# Editing a minibinder against a pyridoxamine 5'-phosphate oxidase domain

The target is a pyridoxamine 5'-phosphate oxidase N-terminal domain-containing protein from Phycisphaerae.

Target sequence: MVIPESAKKFMDHKPVIAFATCDQQGIPNVAPMLQYWWYNENTLVIGDFFMKMTRKNIEQNPMASFCCWDSQTQEAYKFSGPARYTTQGPEYDMANNNMRQKKPDKNYKGVVIMTITHVYDMKSGPTAGNLISG

Starting binder: GINEDFTPEEFRALLERLEKMIDEGGSLAELKAIYKVLQELYEHFVDKLMDDDMDEAEAFGYVMLAARAQNLANRAKKLIEKRQ

Folding the sequences together gives this model.
């Protein structure tokens, strides 16, 4: 699956993502995330300093969704796919290396690794809600 | 520079003032100065998010401050580019 270039370019501006997870009973949690990077063309890595419920939910139920938007340009996207949590490995190393360019003595507690399987255009108008990849 | 001792409420007020200055237009030099301050604020808020003593509610506040600074910086950058 290839994430459309328009969605990738939008994410390059580092919008806050509203990151949703749920437990096995379907009780949802939503938290804003700002510290994220693409590991490859369909894998997003999110650094963890403060995750409590997000981590707990992913460890029970390895699925996530998030949305992001820019109210000035009206661009908006929704992403979904499986997610996992790890405290080691190449995705964790990449996130720490990126952070250490500004904070050389810090490591994340871990990372969420999300494989994007569906991308939706959420821009207000006739294409809102359209699946654009997946 | 920015006053790193500001409370989150004081930072919100600063961001509101900077937004009004962007909306008023100002000179190119003023817009560039505002842009630089907004970049410094963004970096400060990201730095606070690396403080492992912060609870989740405090972290949420700093994420929102960072997002606001970034949005305003992007707006200022567009105005600077338009005038160049």
């Amino acid at each position: 699956m290839v994430i459309p270039e328009s969605a990738k370019k939008f994410m390059d501006h580092k919008p806050v993502i509203a990151f949703a997870t749920c437990d096995q009973q379907g009780i949802p949690n939503v938290a804003p995330m700002l510290q994220y990077w693409w590991y490859n063309e369909n894998t997003l890595v999110i650094g963890d300093f403060f995750m409590k419920m997000t981590r707990k939910n992913i460890e029970q139920n390895p699925m996530a969704s998030f949305c992001c938007w820019d109210s000035q340009t009206q661009e908006a996207y929704k992403f979904s796919g499986p997610a996992r949590y790890t405290t080691q490995g190449p995705e964790y190393d990449m996130a720490n290396n990126n952070m250490r360019q500004k904070k050389p003595d810090k490591n994340y507690k871990g990372v969420v690794i999300m494989t994007i399987t569906h991308v939706y255009d959420m821009k207000s108008g006739p294409t809102a809600g359209n699946l654009i990849s997946g | 520079g920015i006053n790193e001792d500001f409370t989150p409420e004081e930072f919100r007020a600063l961001l509101e003032r900077l937004e009004k200055m962007i909306d008023e237009g100002g000179s190119l030099a003023e817009l560039k100065a505002i842009y630089k301050v907004l970049q410094e604020l963004y970096e400060h808020f990201v730095d606070k998010l690396m403080d492992d003593d912060m609870d989740e509610a405090e972290a949420f506040g700093y994420v929102m401050l960072a997002a606001r600074a970034q949005n305003l910086a992007n707006r200022a950058k567009k105005l600077i580019e338009k005038r160049q």

Every structure and binding outcome here is a computed prediction, with nothing measured in the lab.

## Trial 1: M50Y+M54L+V63T

Q: Binder Met50 meets target Phe49, Met99, Lys103 and Lys106. Binder Met54 rests on target Phe50, and Val63 on target Val16 and Pro32. Does M50Y+M54L+V63T weaken or strengthen the predicted grip?

A: Neither, so the starting binder remains the working design. Tyr50 reaches target Gln35 and Lys102 but leaves Phe49 and Lys106, perhaps an even trade. Leu54 and Thr63 keep their predecessors' partners.

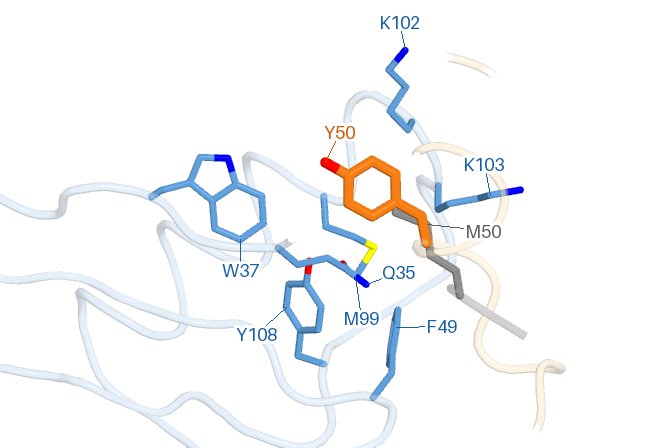
M50Y near target Gln35, Met99, Lys102 and Lys103, with the old side chain gray, the new one orange and target residues blue. Only one of the repeated predictions is pictured each time, with dashes for its possible hydrogen bonds; only those that persist from model to model count as bonds in the text.

## Trial 2: D51H+E56F+A67V

Q: Binder Asp51 and Glu56 graze target Phe50, Glu56 also brushes Lys52, and binder Ala67 sits against target Val16. Is D51H+E56F+A67V deleterious to predicted binding?

A: Yes, and it is dropped. The variant has no reliable placement on the target, so contacts cannot show which edit is responsible.

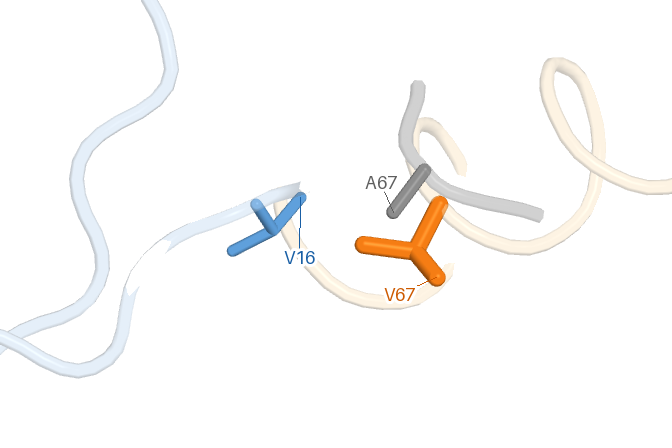
A67V beside target Val16.

## Trial 3: D51Y+A67Q+R75E

Q: Binder Asp51 skims target Phe50, while Ala67 and Arg75 lean on target Val16 and Gln72 respectively. How does D51Y+A67Q+R75E affect predicted binding?

A: Negatively, most likely, and it is set aside. The docking is again uncertain. Crowding at binder position 67 is one possibility, charge reversal at 75 another.

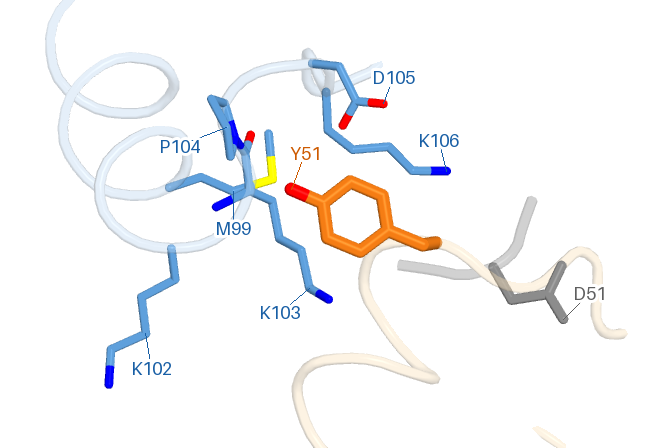
D51Y laid onto the earlier design's pose, near target Lys102, Lys103 and Lys106.

## Trial 4: E43Q+E56F+A67L

Q: Binder Glu43 forms a salt bridge with target Lys102, Glu56 brushes target Phe50 and Lys52, and Ala67 meets target Val16. Is E43Q+E56F+A67L predicted to outperform the working design?

A: No, it underperforms and is discarded, with no dependable binding arrangement. Glutamine cannot form a salt bridge, but enlarging binder Ala67 is also suspect, being common to all three setbacks so far.

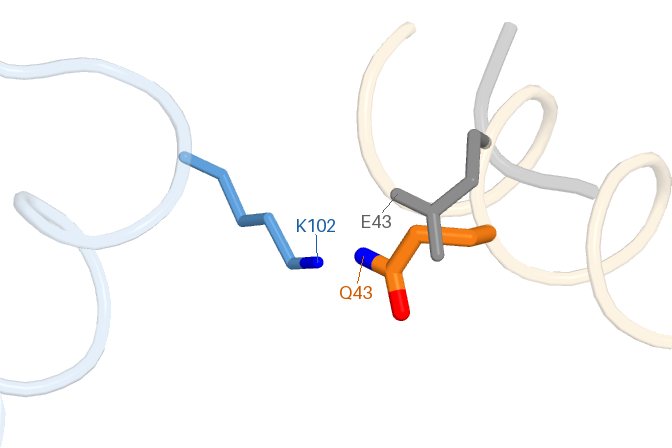
E43Q beside target Lys102.

## Trial 5: K48A+M54Q+R75K

Q: Binder Lys48 has no lasting partner, loop residue Met54 touches target Phe50, and Arg75 touches target Gln72. Is K48A+M54Q+R75K a predicted gain or loss?

A: Seemingly a wash, so the working design stands. Ala48 and Gln54 make no steady contact, and Lys75 only grazes target Gln72. The contacts given up appear to matter little.

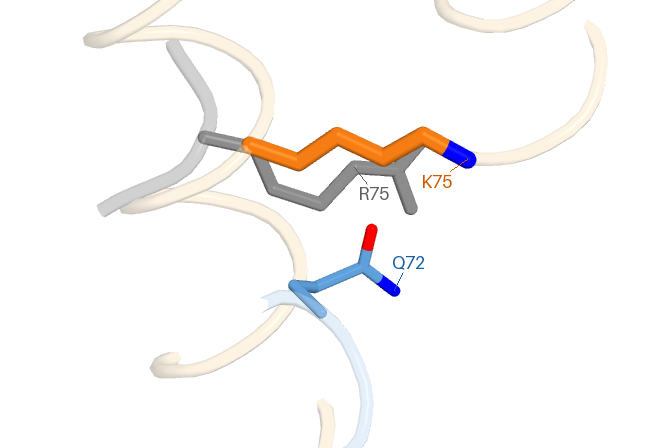
R75K beside target Gln72.

## Trial 6: F60D

Q: Phe60, on the binder's third helix, lies against target Pro32. Does F60D favour or disfavour predicted binding?

A: It favours binding and joins the working design. Asp60 still touches target Pro32, and binder Met64 now does too. Removing the bulky ring may let the helix settle, though the contacts do not explain why a charge suits this spot.

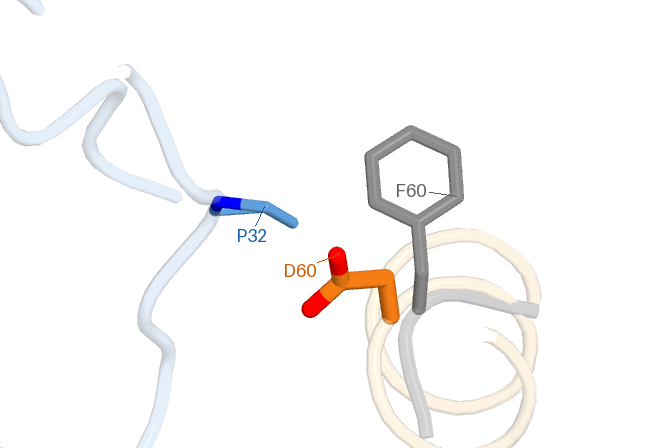
F60D beside target Pro32.

## Trial 7: D47V

Q: Asp47, on the binder's second helix, rests against target Lys103. Does D47V loosen or tighten the modelled grip?

A: It loosens it, so Asp47 stays. Val47 hardly reaches the lysine. Valine offers no negative charge to this lysine-rich patch and is less at home in a helix than many residues, and either could contribute.

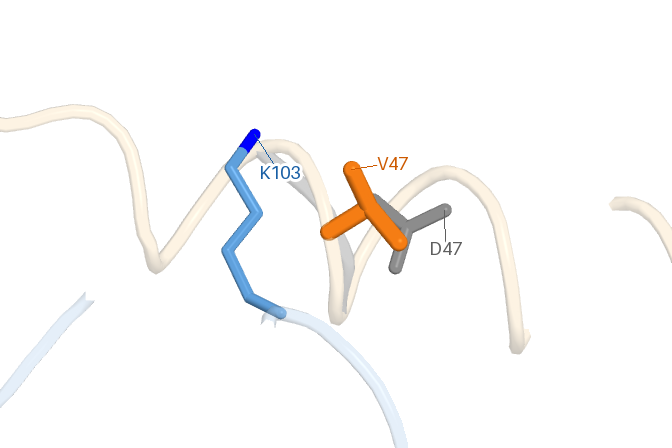
D47V beside target Lys103.

## Trial 8: M50Y+V63T+N71D

Q: Binder Met50 now contacts target Met99, Lys102 and Lys103. Binder Val63 covers target Val16 and Pro32, and Asn71 skims target Asp70 and Gln72. Is M50Y+V63T+N71D expected to harm binding?

A: No, it is neutral and is not kept. Tyr50 adds target Gln35 and a backbone hydrogen bond to Lys106, while Thr63 adds target Leu34. Asp71 hydrogen-bonds to target Ser71 but sits near the like-charged Asp70, which may cancel any benefit.

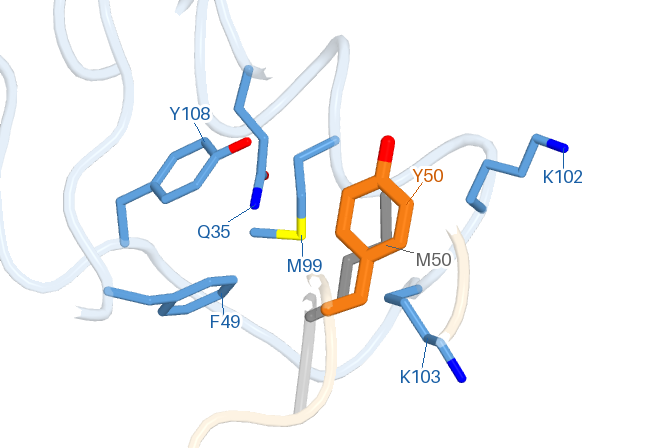
M50Y among target Gln35, Phe49, Met99, Lys102 and Lys103.

## Trial 9: D51A

Q: In the working design, binder Asp51 forms a salt bridge with target Lys103. What is the predicted impact of D51A?

A: Negligible, most likely, and Asp51 stays. Ala51 loses touch with the target and the binder shifts. Binder Glu43 takes over the bridge to Lys103 and Tyr42 hydrogen-bonds to target Gln35, possibly offsetting losses such as binder Asp52's bridge to target Lys106.

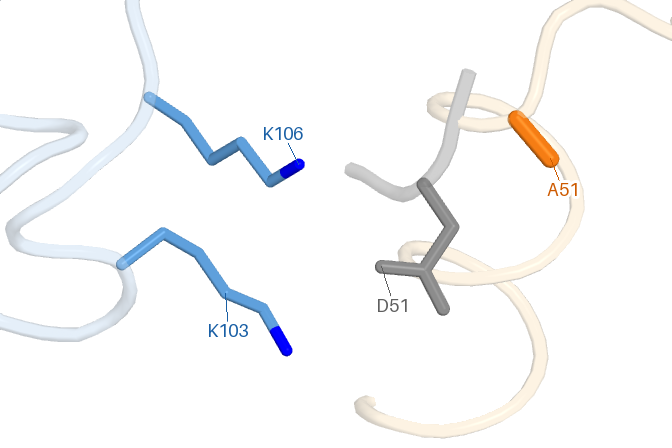
D51A near target Lys103 and Lys106.

## Trial 10: L49F

Q: Binder Leu49 lightly touches target Gln35, Phe49 and Phe50. Does the L49F variant beat the working design in predicted binding?

A: No, it is on par and is left behind. The new ring settles against target Gln35 and Phe50, but binder Met54 leaves Phe50 and Asp51 loses its bridge to target Lys103. Contacts seem to be redistributed without net gain.

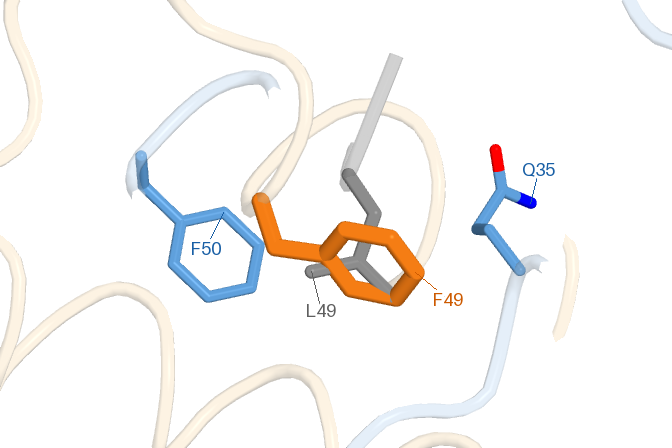
L49F beside target Gln35 and Phe50.

## Trial 11: Q70F

Q: Binder Gln70 hydrogen-bonds to the backbone of target His13 and lies along Lys14. Is Q70F a gain or a loss for computed binding?

A: Seemingly a loss, so it is rejected. Phe70 touches both target residues, but its ring cannot make the hydrogen bond. This position probably needs a polar tip.

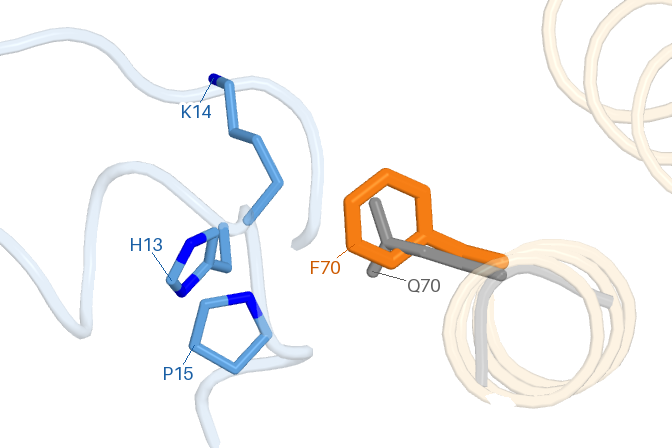
Q70F beside target His13, Lys14 and Pro15.

## Trial 12: E43N

Q: Binder Glu43 pairs its charge with target Lys102. Does E43N help or hinder predicted binding?

A: It does neither, and Glu43 stays. Asn43 only grazes the lysine, while binder Glu56 comes to rest on target Lys52. The bridge looks dispensable in this pose.

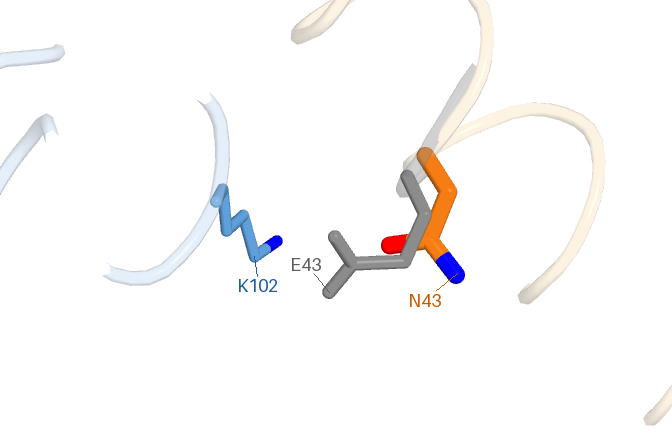
E43N beside target Lys102.

## Trial 13: E43R+D51I+R75K

Q: Binder Glu43 and Asp51 bridge to target Lys102 and Lys103 respectively, and Arg75 meets target Gln72. Does E43R+D51I+R75K weaken or strengthen the expected grip?

A: It weakens it and is dropped, with no trustworthy pose emerging. Each acid could be removed alone, so losing both, or pointing arginine at lysines, may be the trouble.

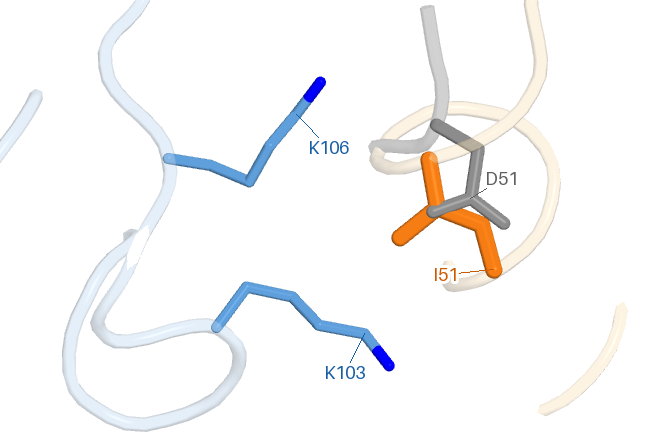
D51I near target Lys103 and Lys106.

## Trial 14: E16D+Q70K+N71D

Q: Binder Glu16, on the first helix, has no steady partner. Binder Gln70 engages target His13 and Lys14, and Asn71 skims target Asp70 and Gln72. Is E16D+Q70K+N71D deleterious to modelled binding?

A: No, it is highly advantageous, and all three edits enter the working design. The binder shifts, and Lys70 stretches across target Lys14, Val16 and Leu34, hydrogen-bonding to the Leu34 backbone. Asp71 grazes target Val16, and Asp16 remains uninvolved.

Binder Tyr42 gains target Leu34 and Gln35, and Glu43 gains a backbone hydrogen bond to target Lys103. Meanwhile, binder Met50 and Asp51 let go of Lys103. Lysine's long, greasy stem and polar tip plausibly suit the site, but no variant isolates Q70K.

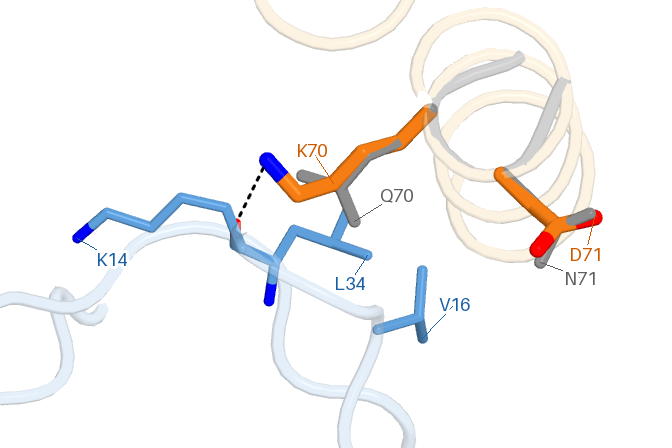
Q70K and N71D near target Lys14, Val16 and Leu34, with the old binder laid onto the new pose.

## Trial 15: M50Y+D52E+V63T

Q: Binder Met50 now touches target Phe49, Met99 and Lys106, loop residue Asp52 has no steady partner, and Val63 meets target Pro32. How does M50Y+D52E+V63T affect computed binding?

A: Very negatively, most likely, and it is discarded. Tyr50 spreads over target Gln35, Met99, Lys102 and Lys103, Glu52 reaches target Phe49, and Thr63 adds target Val16 and Leu34.

However, the binder moves, losing Tyr42's hold on target Leu34 and Gln35 and Glu43's backbone hydrogen bond. M50Y and V63T appeared in neutral variants earlier, so they may conflict with the newer pose, or D52E may be responsible.

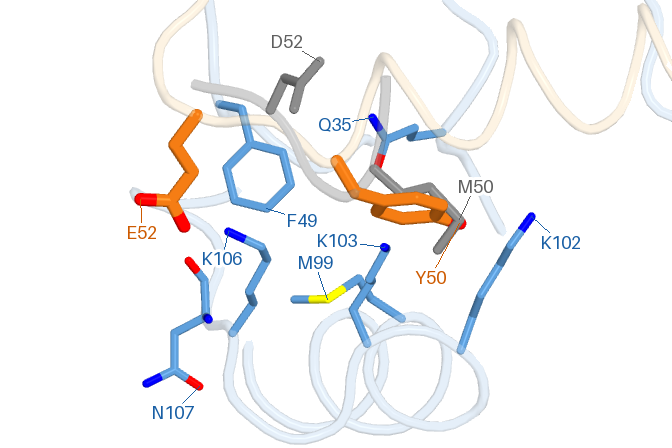
M50Y and D52E near target Gln35, Phe49, Met99 and Lys106, with the old binder laid onto the new pose.

## Trial 16: E43D

Q: Binder Glu43 bridges to target Lys102 and Lys103 and makes a backbone hydrogen bond with Lys103. Is E43D predicted to outperform the working design?

A: Yes, and it is carried forward. Asp43 gives up the Lys103 bridge but keeps the hydrogen bond, and now nestles against Lys102 while still bridging to it. The shorter acid probably fits this pose more snugly.

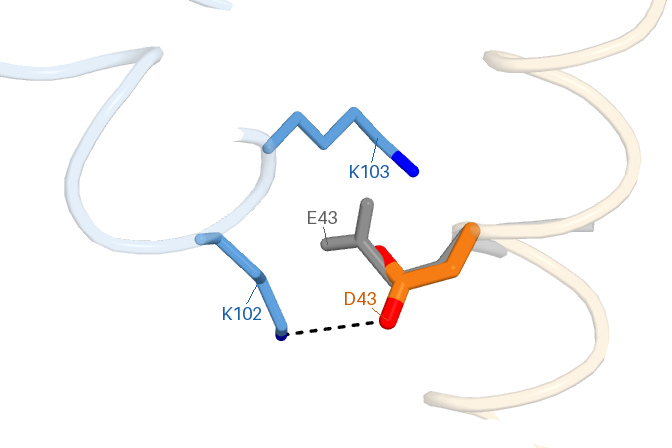
E43D beside target Lys102 and Lys103.

## Trial 17: Y42A+A67L+D71S

Q: Binder Tyr42 rests on target Leu34 and hydrogen-bonds to Gln35. Binder Ala67 sits against target Val16, which Asp71 grazes. Is Y42A+A67L+D71S a predicted gain or loss?

A: Seemingly a large loss, so the working design stands. No convincing pose remains. Removing the tyrosine and crowding target Val16 are both plausible causes, and this trial cannot separate them.

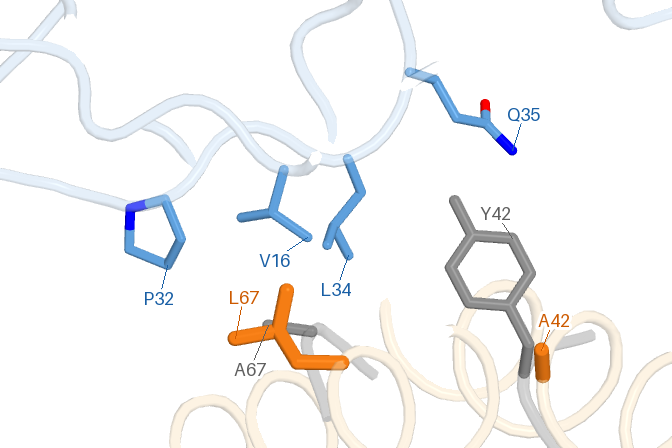
A67L and Y42A near target Val16, Pro32, Leu34 and Gln35.

## The overall best design

The best design comes from trial 16 and carries E16D+E43D+F60D+Q70K+N71D. It is predicted to bind far better than the start, with a confidently modelled interface.

Final binder: GINEDFTPEEFRALLDRLEKMIDEGGSLAELKAIYKVLQELYDHFVDKLMDDDMDEAEADGYVMLAARAKDLANRAKKLIEKRQ

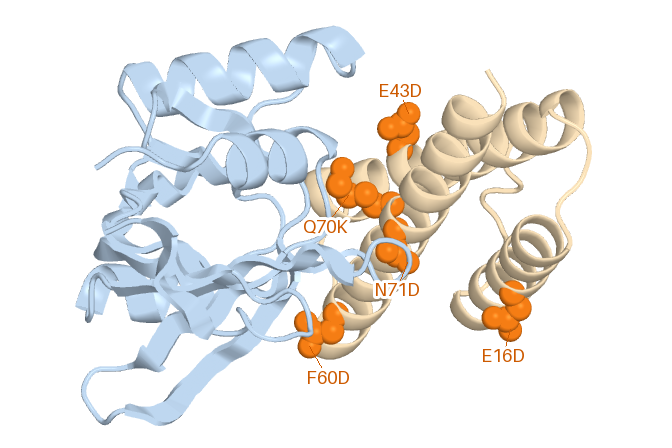
The final complex, with the target pale blue, the binder pale orange and side chains that differ from the start as orange spheres.

## What this target wants from a binder

The predictions favor acids on the binder's second helix, facing the target's lysines: Asp43 for Lys102, Asp47 for Lys103 and Asp51 for Lys106. Beside them, binder Val46, Leu49 and Met50 supply hydrophobic cover around target Phe49, Phe50 and Met99. Binder Tyr42 offers a ring to target Leu34 and a hydrogen bond to Gln35.

On the third helix, they favor aspartate over phenylalanine at position 60, with compact Val63 and Ala67 facing target Pro32 and Val16. Position 70 suits a long side chain that can hydrogen-bond to the target's backbone, as lysine does. Binder Asn74 adds a hydrogen bond to the backbone of target Lys14, and Lys78 bridges to target Asp70, though neither position is varied here.

The predictions argue against valine at binder position 47, phenylalanine at 70, and replacing the acids at 43 and 51 together. Every variant that enlarges Ala67 also fares worse, though always with other edits present. Extra contacts alone earn little, especially when they come with a shift that pulls binder positions 42 and 43 from their partners.